The starting design is an antibody Fv modelled against the sulfur carrier protein ThiS from Bacteroidota. All structures and binding outcomes here are computed, not measured.

Target: MKLLLNGEPIVHGDGEATLSGMLKSQKIQASRGIAIAINDEVIPKNHWEDHALKENDQILIIKATQGG

Starting Fv: VH: QVQLVESGGGVVQPGGSLRLSCAASGFTFSDYDMHWVRQVPGKGLEWVAIIGYKRGRKYYADSVQGRFTISRDNSKKTLFLRMNSLRAEDTAVYYCAKDLELGSGIGYWGQGTLVTVSS VL: DIQMTQSPSTLSASVGDRVTITCRASQGIVNVLAWYQQKPGKAPKLLIYKASNLQSGVPSRFSGSGSGTEFTLTITSLQPEDFATYYCQQYLFGYTFGQGTKVEIK

In silico complex, binder last:
């Protein structure tokens, strides 16, 4: 499936079609102090493993450690 | 109308066990995450546990991890909390609560059931 | 764990007053914050989610603002039914409530 990650096109292939599955395939560590928005909606961390991705989802990784 | 009705509270000795139930109605139970939240009488709120609707993933507060088990039966529209190895600090009103759509926080609460842990 | 600190712990006010309650997170939570109202002997009631979104059926005198680490709940004209305890809650990284703010009659 085709996605946008921080404005860059990516293709998420086989594996889990969830937010956590995409993070793992992109080798993005889900460390403290990051937040993730999909289509301008921030997704609580407890929902990353169950949040289904859709074709052309816009995914934004946000640093939350600087008061933001 | 969303309704959540807790039951199973009561008095139990330290080290004992209880199972709380929450009967849900007025919404599609199988589409929502569900929570337990507790409140010591006269004190503040403490989140206890969540169970996810898709894969039934469970997360617990550190204070109850390894002692409490959240579960759900979607066919009976019922949420459960099995509490083992109970301690005096577990004394509280326990609320069943429904998450908002897309996990946008806790939206609807039951009336609560009192658990008292004393000898 | 993210700590949520409310200020003040107790607030005395009169009907018609504008009241402001603040909530501070120990780290950034973007806008993933809710406000609840609880009256004695009752379950909490959701007022606001995503920092500023008013829940259906909540009077428009309630409003929320803030992002990051600092958030406010404002009641623009306090009514008799608004004397209650108010809790903030972050739900971005787990679920943590503030300690509560009791709004009392002056």
């Amino acid at each position: 499936m085709k996605l946008l990650l921080n404005g860059e096109p990516i293709v998420h292939g086989d594996g889990e079609a969830t937010l956590s599955g995409m993070l793992k395939s992109q080798k993005i560590q889900a460390s403290r102090g990051i937040a993730i928005a999909i289509n301008d909606e921030v997704i609580p961390k407890n929902h990353w493993e169950d949040h289904a991705l859709k074709e052309n989802d816009q995914i934004l990784i946000i640093k939350a450690t600087q008061g933001g | 109308q969303v309704q959540l009705v807790e039951s199973g509270g009561g008095v139990v000795q330290p080290g004992g066990s209880l199972r709380l139930s929450c009967a849900a109605s007025g919404f599609t139970f199988s589409d929502y995450d569900m929570h337990w939240v507790r409140q010591v009488p006269g004190k503040g709120l403490e989140w206890v546990a969540i169970i996810g609707y898709k894969r039934g993933r469970k997360y617990y507060a550190d204070s109850v991890q390894g002692r409490f088990t959240i579960s759900r039966d979607n066919s009976k529209k019922t949420l459960f909390l099995r509490m083992n190895s109970l301690r005096a600090e577990d004394t509280a009103v326990y609320y069943c609560a429904k998450d908002l759509e897309l996990g946008s926080g806790i939206g609807y609460w039951g009336q609560g059931t009192l658990v008292t842990v004393s000898s | 764990d993210i700590q949520m600190t409310q200020s003040p712990s107790t607030l005395s006010a009169s009907v018609g007053d504008r009241v402001t309650i603040t909530c501070r997170a120990s780290q950034g939570i973007v806008n993933v914050l809710a406000w609840y109202q609880q009256k004695p002997g009752k379950a909490p009631k959701l007022l606001i989610y995503k920092a500023s979104n008013l829940q259906s059926g909540v009077p428009s005198r309630f409003s929320g603002s803030g992002s990051g680490t600092e958030f406010t709940l404002t009641i623009t004209s306090l009514q008799p039914e608004d004397f209650a305890t108010y809790y903030c809650q972050q739900y971005l990284f787990g679920y943590t409530f503030g300690q509560g703010t009791k709004v009392e009659i002056k």

Numbering runs sequentially along each chain. Antibody residues are marked VH or VL, and unmarked residues belong to the target.

The Fv sits mostly on target loops. CDR-H2 faces an acidic patch, where VH Arg55 pairs with Glu16 and VH Arg57 with Glu49. CDR-L3 lies against Ile34, Ala35, Pro44 and Lys45, while the VL Val30 and VL Val32 side chains cover Val42 and VL Lys50 pairs with Glu41. Each mutant is compared with the template, the best design so far.

## Mutant 1: VH Lys54→Asp/VL Leu92→Val

VH Lys54 rests against Asp50, while VL Leu92 touches Ala35 and forms a backbone hydrogen bond with Lys45. Predicted binding goes down with this pair, so the template stays. The mutant cannot be placed reliably. An acid beside Asp50 may be repelled, and valine may be too short to reach Ala35.

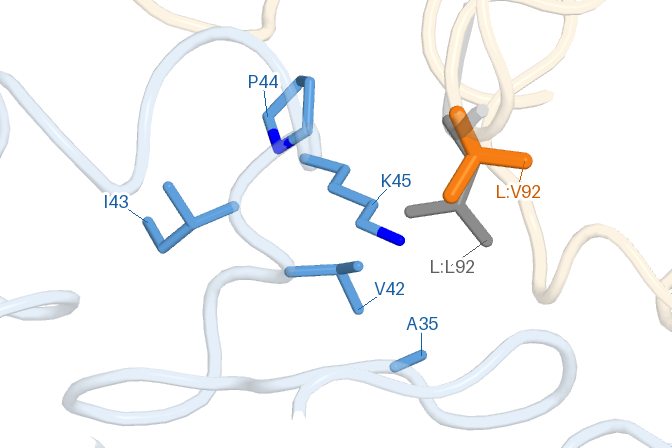
VL Leu92→Val overlaid on the earlier pose near Ala35, Pro44 and Lys45, with the old side chain gray, the new one orange and target residues blue. In every panel, a dashed line is a polar contact in that particular model; only those that persist from model to model count as bonds in the text.

## Mutant 2: VL Phe93→Leu

VL Phe93 lies against Ile34 and Lys45. The mutant is predicted to preserve affinity and is not adopted. Its pose is uncertain, but the result suggests that an aromatic ring is dispensable here.

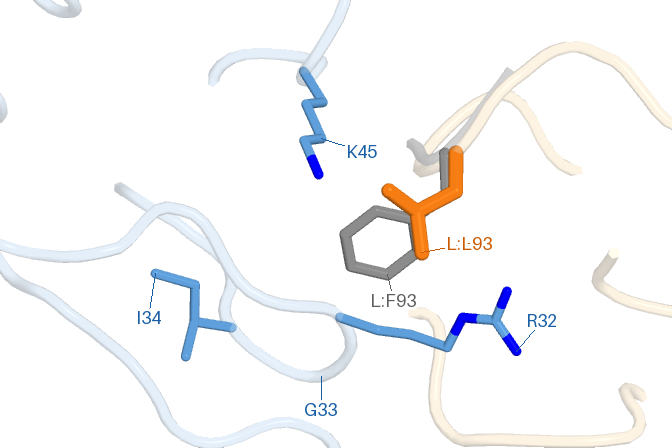
VL Phe93→Leu overlaid on the earlier pose near Ile34 and Lys45.

## Mutant 3: VH Gly103→Val

VH Gly103, in CDR-H3, only grazes Pro44 and His47. Valine makes an equivalent predicted binder, and the template is unchanged. The new side chain meets Val42 and Pro44, but the Fv shifts. New VH contacts with Asn46, His47 and Asp50 may be offset by losses that include the Glu16 salt bridge and the backbone bond to Lys45.

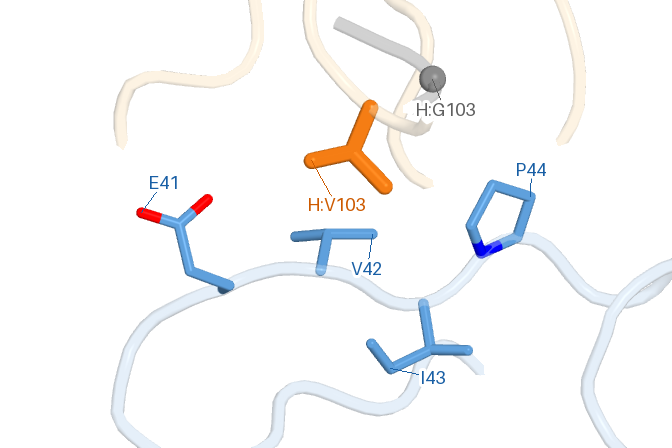
VH Gly103→Val near Val42 and Pro44, with the old binder overlaid on the new pose.

## Mutant 4: VL Leu92→Trp

The VL Leu92 side chain touches only Ala35, while its backbone bonds to Lys45. With tryptophan, predicted binding rises sharply, and this mutant becomes the template.

The indole spans Ala35, Pro44, Lys45 and Trp48. The backbone bond to Lys45 survives, and the backbones of VL Tyr91, VL Trp92 and VL Gly94 now bond to Asn46. VL Val32 trades Val42 for Pro44, while VH Asp33 loses its bond to His47 and VH Tyr59 leaves Asn46. The large ring probably fills space that leucine leaves open, burying nonpolar surface and seating CDR-L3 against the target loop.

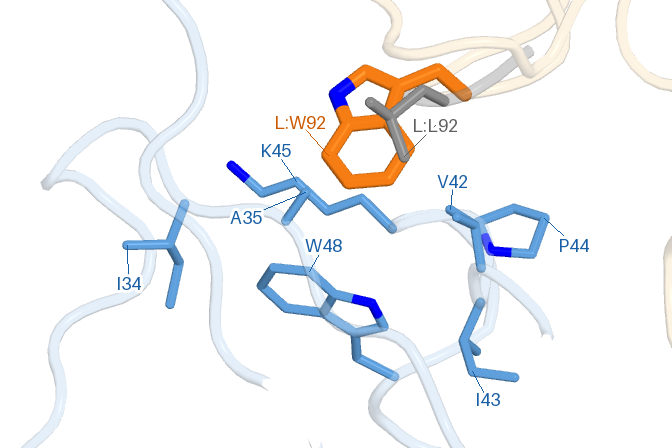
VL Leu92→Trp among Ala35, Pro44, Lys45 and Trp48.

## Mutant 5: VH Arg57→His/VL Tyr91→Phe

VH Arg57 now forms salt bridges with Glu49 and Asp50. VL Tyr91 lies on Pro44 and bonds to Asn46 through its backbone. The mutant is predicted to lower affinity greatly and is dropped. No dependable pose emerges. Histidine, shorter and mostly neutral, is probably a poor partner for the acids, though the VL edit may also contribute.

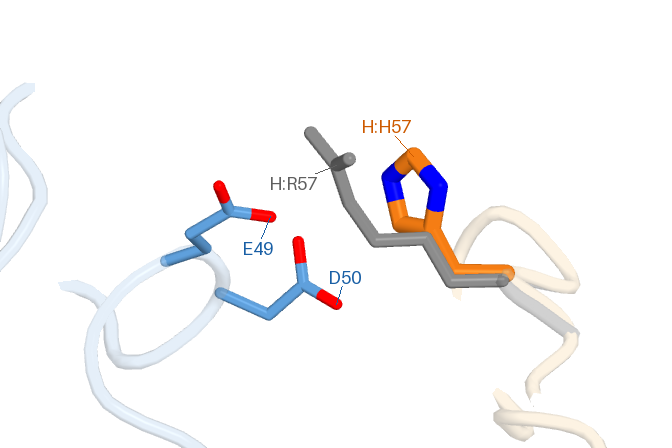
VH Arg57→His overlaid on the earlier pose near Glu49 and Asp50.

## Mutant 6: VH Arg55→Lys/VL Lys50→Glu

VH Arg55 pairs with Glu16 and touches Asp50, and VL Lys50 pairs with Glu41. Relative to the template, these edits make a far poorer predicted binder, which is discarded. The pose is again unresolved. The charge reversal would set an acid against Glu41, and lysine lacks arginine's reach and forked hydrogen bonding. Either could matter.

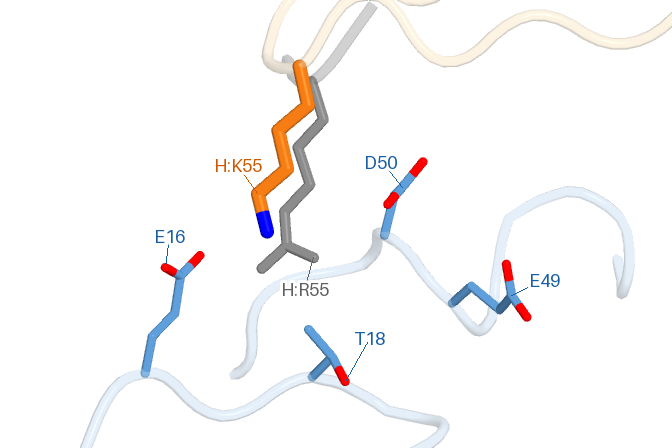
VH Arg55→Lys overlaid on the earlier pose near Glu16, Glu49 and Asp50.

## Mutant 7: VH Arg57→Ser/VL Tyr95→Phe

VH Arg57 bridges Glu49 and Asp50, while VL Tyr95 both touches Asn46 and hydrogen-bonds to it. Modelled binding falls, and the template holds. Serine makes no lasting contact, and phenylalanine keeps the packing without the hydrogen bond. The lost salt bridges are a plausible cause, but the edits are not separated.

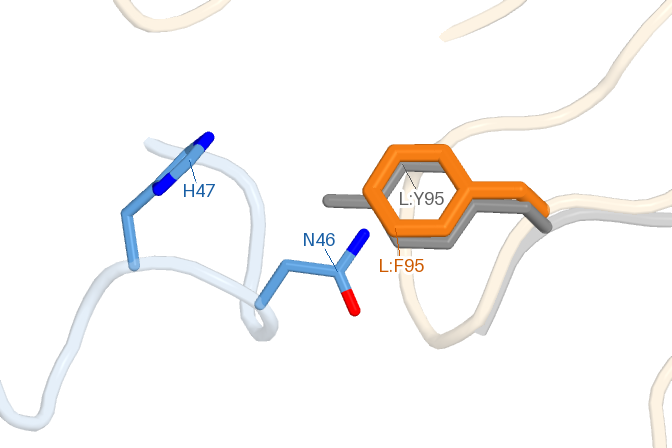
VL Tyr95→Phe beside Asn46 and His47.

## Mutant 8: VL Val30→Glu/VL Phe93→Asp

VL Val30 sits on Val42, and VL Phe93 on Lys45. This mutant is predicted to enhance affinity, and both edits enter the template. VL Glu30 reaches Ala35 as well as Val42, while VL Asp93 stays against Lys45 and adds a salt bridge. Longer reach and a complementary charge may both help.

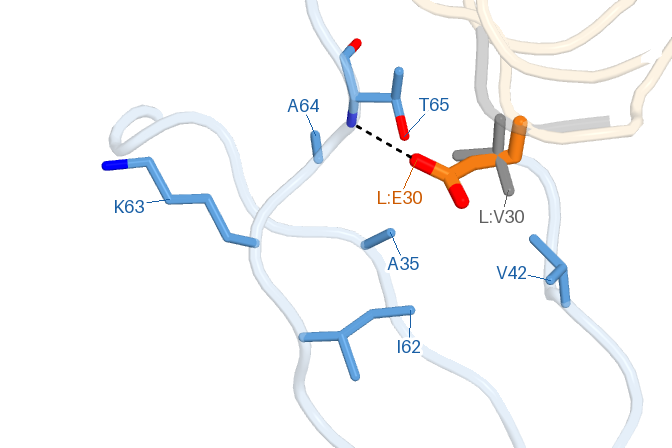
VL Val30→Glu near Ala35, Val42 and Ile62.

## Mutant 9: VH Arg57→Pro/VL Gly28→Tyr

VH Arg57 pairs with Glu49 and Asp50, whereas VL Gly28 has no stable partner in this template. The result is a much poorer predicted binder, and neither edit is kept. Tyrosine finds Gly33 and Ala64, but proline only brushes Asp50. The Fv moves, losing further contacts with Glu16, Glu49 and Pro44. Proline removes the charge and may distort CDR-H2, while the tyrosine's bulk could also push the Fv aside.

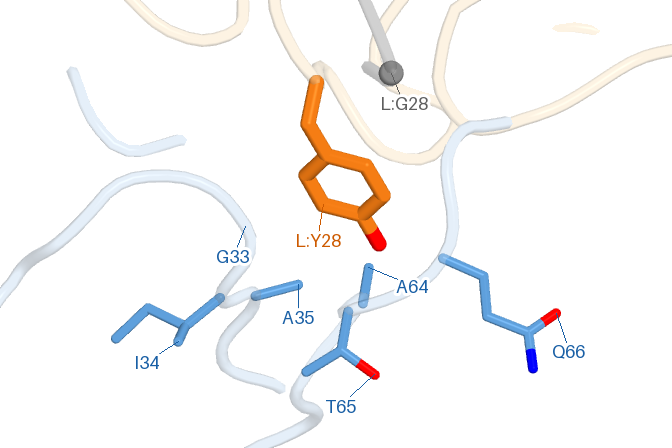
VL Gly28→Tyr near Gly33 and Ala64.

## Mutant 10: VH Asp33→Asn

VH Asp33, in CDR-H1, makes only glancing contact with His47. Predicted binding drops with asparagine, so the aspartate stays. The contact is just as faint afterwards and does not explain the loss.

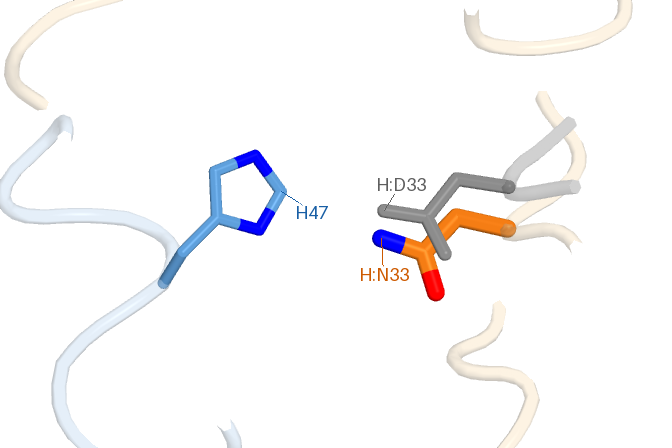
VH Asp33→Asn beside His47.

## Mutant 11: VL Gly28→Ala/VL Tyr95→Trp

VL Gly28 has no regular contact, and VL Tyr95 packs against and bonds to Asn46. Computed affinity is roughly preserved, and the template stands. Alanine grazes Gln66, and tryptophan covers Asn46 without the hydrogen bond, which suggests that this bond is expendable.

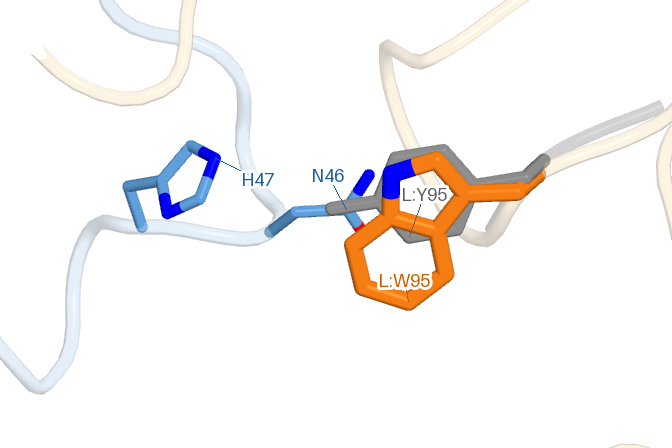
VL Tyr95→Trp beside Asn46 and His47.

## Mutant 12: VL Tyr91→Arg

VL Tyr91 lays its ring on Pro44 and bonds to Asn46 through its backbone. Arginine gives an equivalent predicted binder and is not carried forward. The Pro44 contact goes, the backbone bond remains, and VH Arg55 gains contact with Asp50. The backbone may matter more than the side chain here.

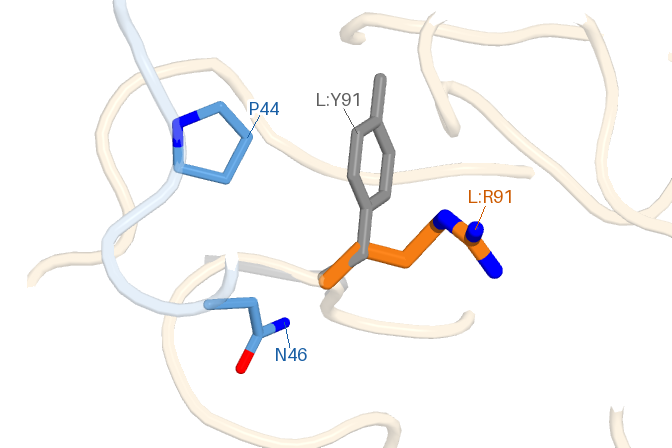
VL Tyr91→Arg near Pro44 and Asn46.

## Mutant 13: VH Gly103→Gln/VL Trp92→His

VH Gly103 skims Pro44 and His47, while VL Trp92 spans Ala35, Pro44, Lys45 and Trp48. Predicted binding declines, and the mutant is set aside. Glutamine settles on Pro44 and His47. Histidine keeps the backbone bonds and adds polar contacts, but no longer reaches Trp48. Its smaller, more polar ring may fill the site less well, though the glutamine's effect is not isolated.

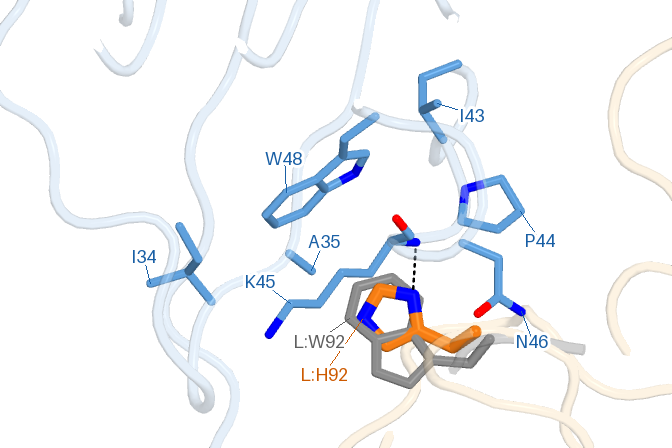
VL Trp92→His among Ala35, Pro44, Lys45 and Trp48.

## Mutant 14: VH Asp33→Gly/VL Gly28→Phe

VH Asp33 lightly touches His47, and VL Gly28 has no consistent contact. The pair is predicted to lower affinity sharply and is not kept. Glycine loses touch with the target, while phenylalanine meets Ala64. These small changes do not account for the drop, although it echoes the earlier losses on replacing VH Asp33 and with an aromatic at VL 28.

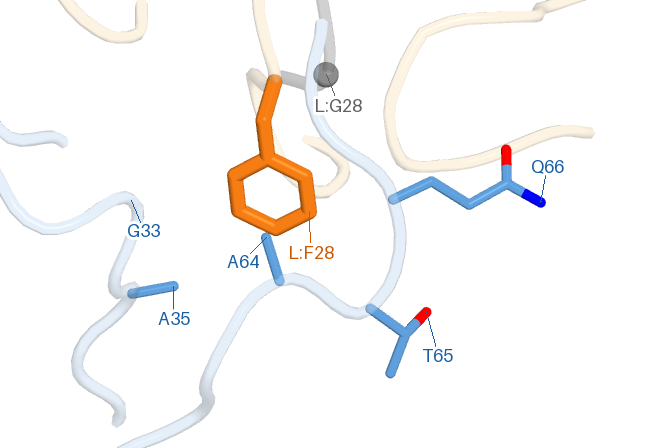
VL Gly28→Phe near Gly33 and Ala64.

## Mutant 15: VH Asp99→Gly/VL Trp92→Leu

VH Asp99 does not engage the target, whereas VL Trp92 reaches from Ala35 to Trp48. The mutant is a poorer predicted binder, leaving the template in place. VH Gly99 makes no contact either. Leucine retains only Ala35 and the backbone bond to Lys45, and both VL 91 and VL 92 lose their bonds to Asn46. This undoes much of what tryptophan brought and probably outweighs small gains elsewhere.

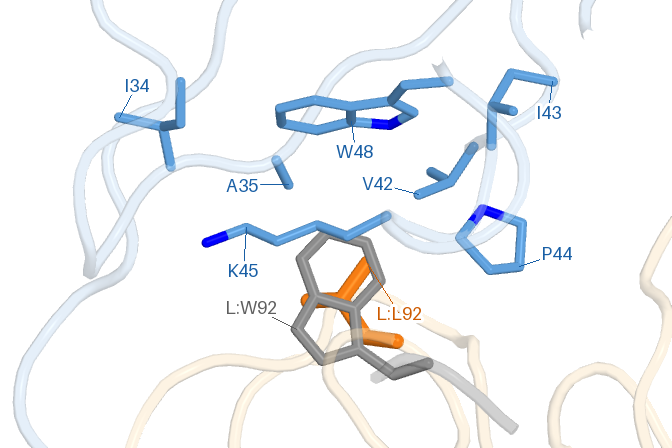
VL Trp92→Leu near Ala35, Pro44, Lys45 and Trp48.

## Mutant 16: VL Glu30→Val/VL Trp92→Leu

Both edits restore starting residues. VL Glu30 touches Ala35 and Val42, and VL Trp92 covers Ala35, Pro44, Lys45 and Trp48. Modelled binding falls steeply, so the template remains. Valine keeps only Val42, leucine withdraws as before, and VH Arg57 loses its salt bridge to Asp50. The larger fall than in mutant 15 hints that VL Glu30 contributes, although those mutants also differ at VH 99.

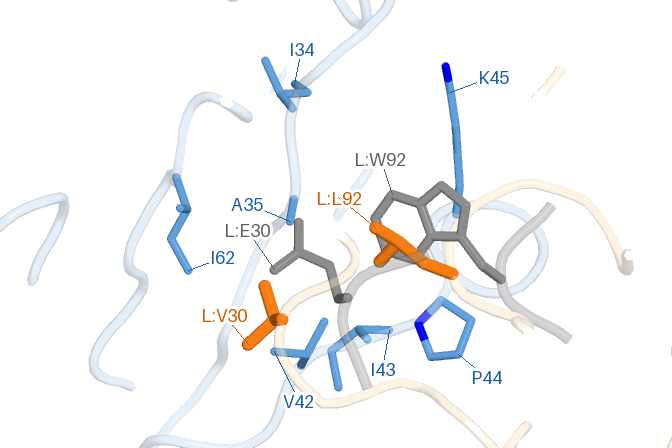
VL Trp92→Leu and VL Glu30→Val near Ala35, Val42, Pro44 and Lys45.

## Mutant 17: VH Ile50→Glu/VH Gly52→Arg

Neither VH Ile50 nor VH Gly52, both in CDR-H2, makes sustained contact with the target. The mutant is predicted to enhance affinity and becomes the template.

VH Arg52 hydrogen-bonds to the Asn46 backbone and to His47, lies against His47, and forms a salt bridge with Asp50, which VH Arg57 gives up. VH Glu50 only brushes His47. A long cation appears well suited to this polar, acidic stretch, but the glutamate may also help, perhaps by positioning it.

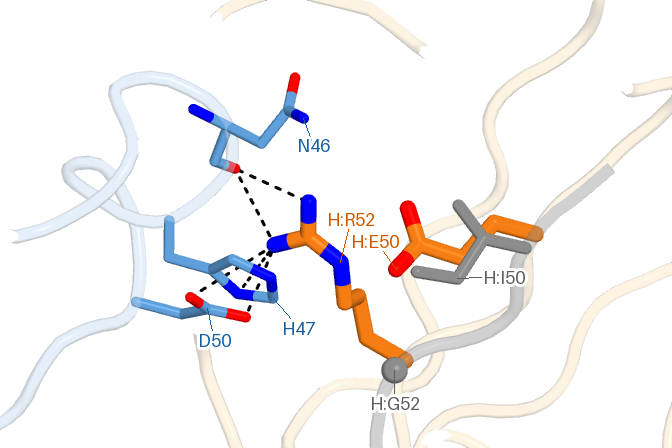
VH Gly52→Arg and VH Ile50→Glu near Asn46, His47 and Asp50.

## Mutant 18: VH Tyr32→Ser/VH Tyr59→Met

VH Tyr32 has no steady partner on the target, and VH Tyr59 hydrogen-bonds to Glu49. These edits make an equivalent predicted binder and are not adopted. Serine also makes no contact. Methionine loses the hydrogen bond and grazes Asn46, while VH Arg57 no longer packs against Glu49. The tyrosine's bond seems to add little.

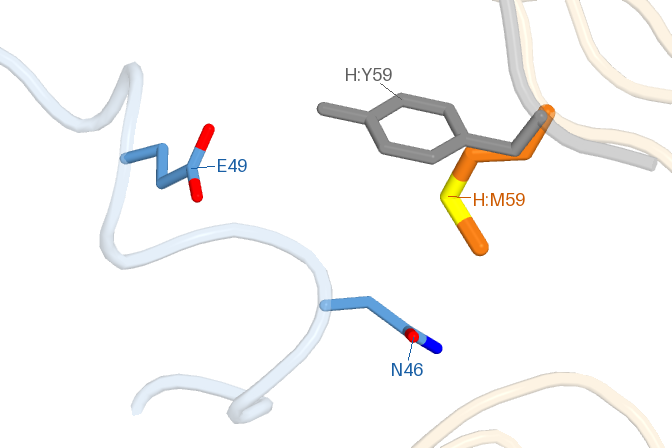
VH Tyr59→Met near Asn46 and Glu49.

## The resulting Fv

The best design is mutant 17, carrying VH Ile50→Glu/VH Gly52→Arg/VL Val30→Glu/VL Leu92→Trp/VL Phe93→Asp. It is predicted to bind far better than the starting design, and its modelled interface is moderately confident.

Final Fv: VH: QVQLVESGGGVVQPGGSLRLSCAASGFTFSDYDMHWVRQVPGKGLEWVAEIRYKRGRKYYADSVQGRFTISRDNSKKTLFLRMNSLRAEDTAVYYCAKDLELGSGIGYWGQGTLVTVSS VL: DIQMTQSPSTLSASVGDRVTITCRASQGIENVLAWYQQKPGKAPKLLIYKASNLQSGVPSRFSGSGSGTEFTLTITSLQPEDFATYYCQQYWDGYTFGQGTKVEIK

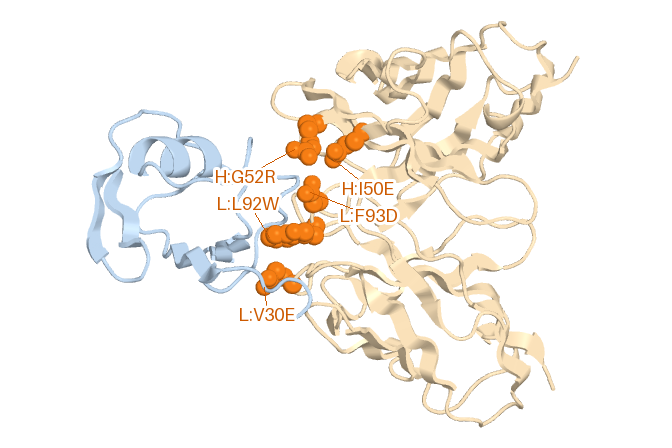
The final complex, with the target pale blue, the binder pale orange and side chains that differ from the start as orange spheres.

## What this target wants

Above all, the predictions favor a large aromatic at VL 92. Tryptophan there covers Ala35, Val42, Pro44, Lys45 and Trp48, while the surrounding CDR-L3 backbone bonds to Lys45 and Asn46. As a pair, they also favor an acid at VL 93 facing Lys45 and a glutamate at VL 30 lying across Ala35 and Val42.

The target's acids appear to want long, positive side chains: VH Arg52 (introduced with VH Glu50) for Asp50, VH Arg55 for Glu16, VH Arg57 for Glu49 and VL Lys50 for Glu41. The side chains at VL 91, VL 95 and VH 59 look more tolerant of change.

The predictions argue against smaller residues at VL 92 and against replacing VH Asp33, despite its faint contact. On the evidence of paired edits, they also disfavor removing VH Arg57, setting acids against the target's acids, and placing a bulky aromatic at VL 28.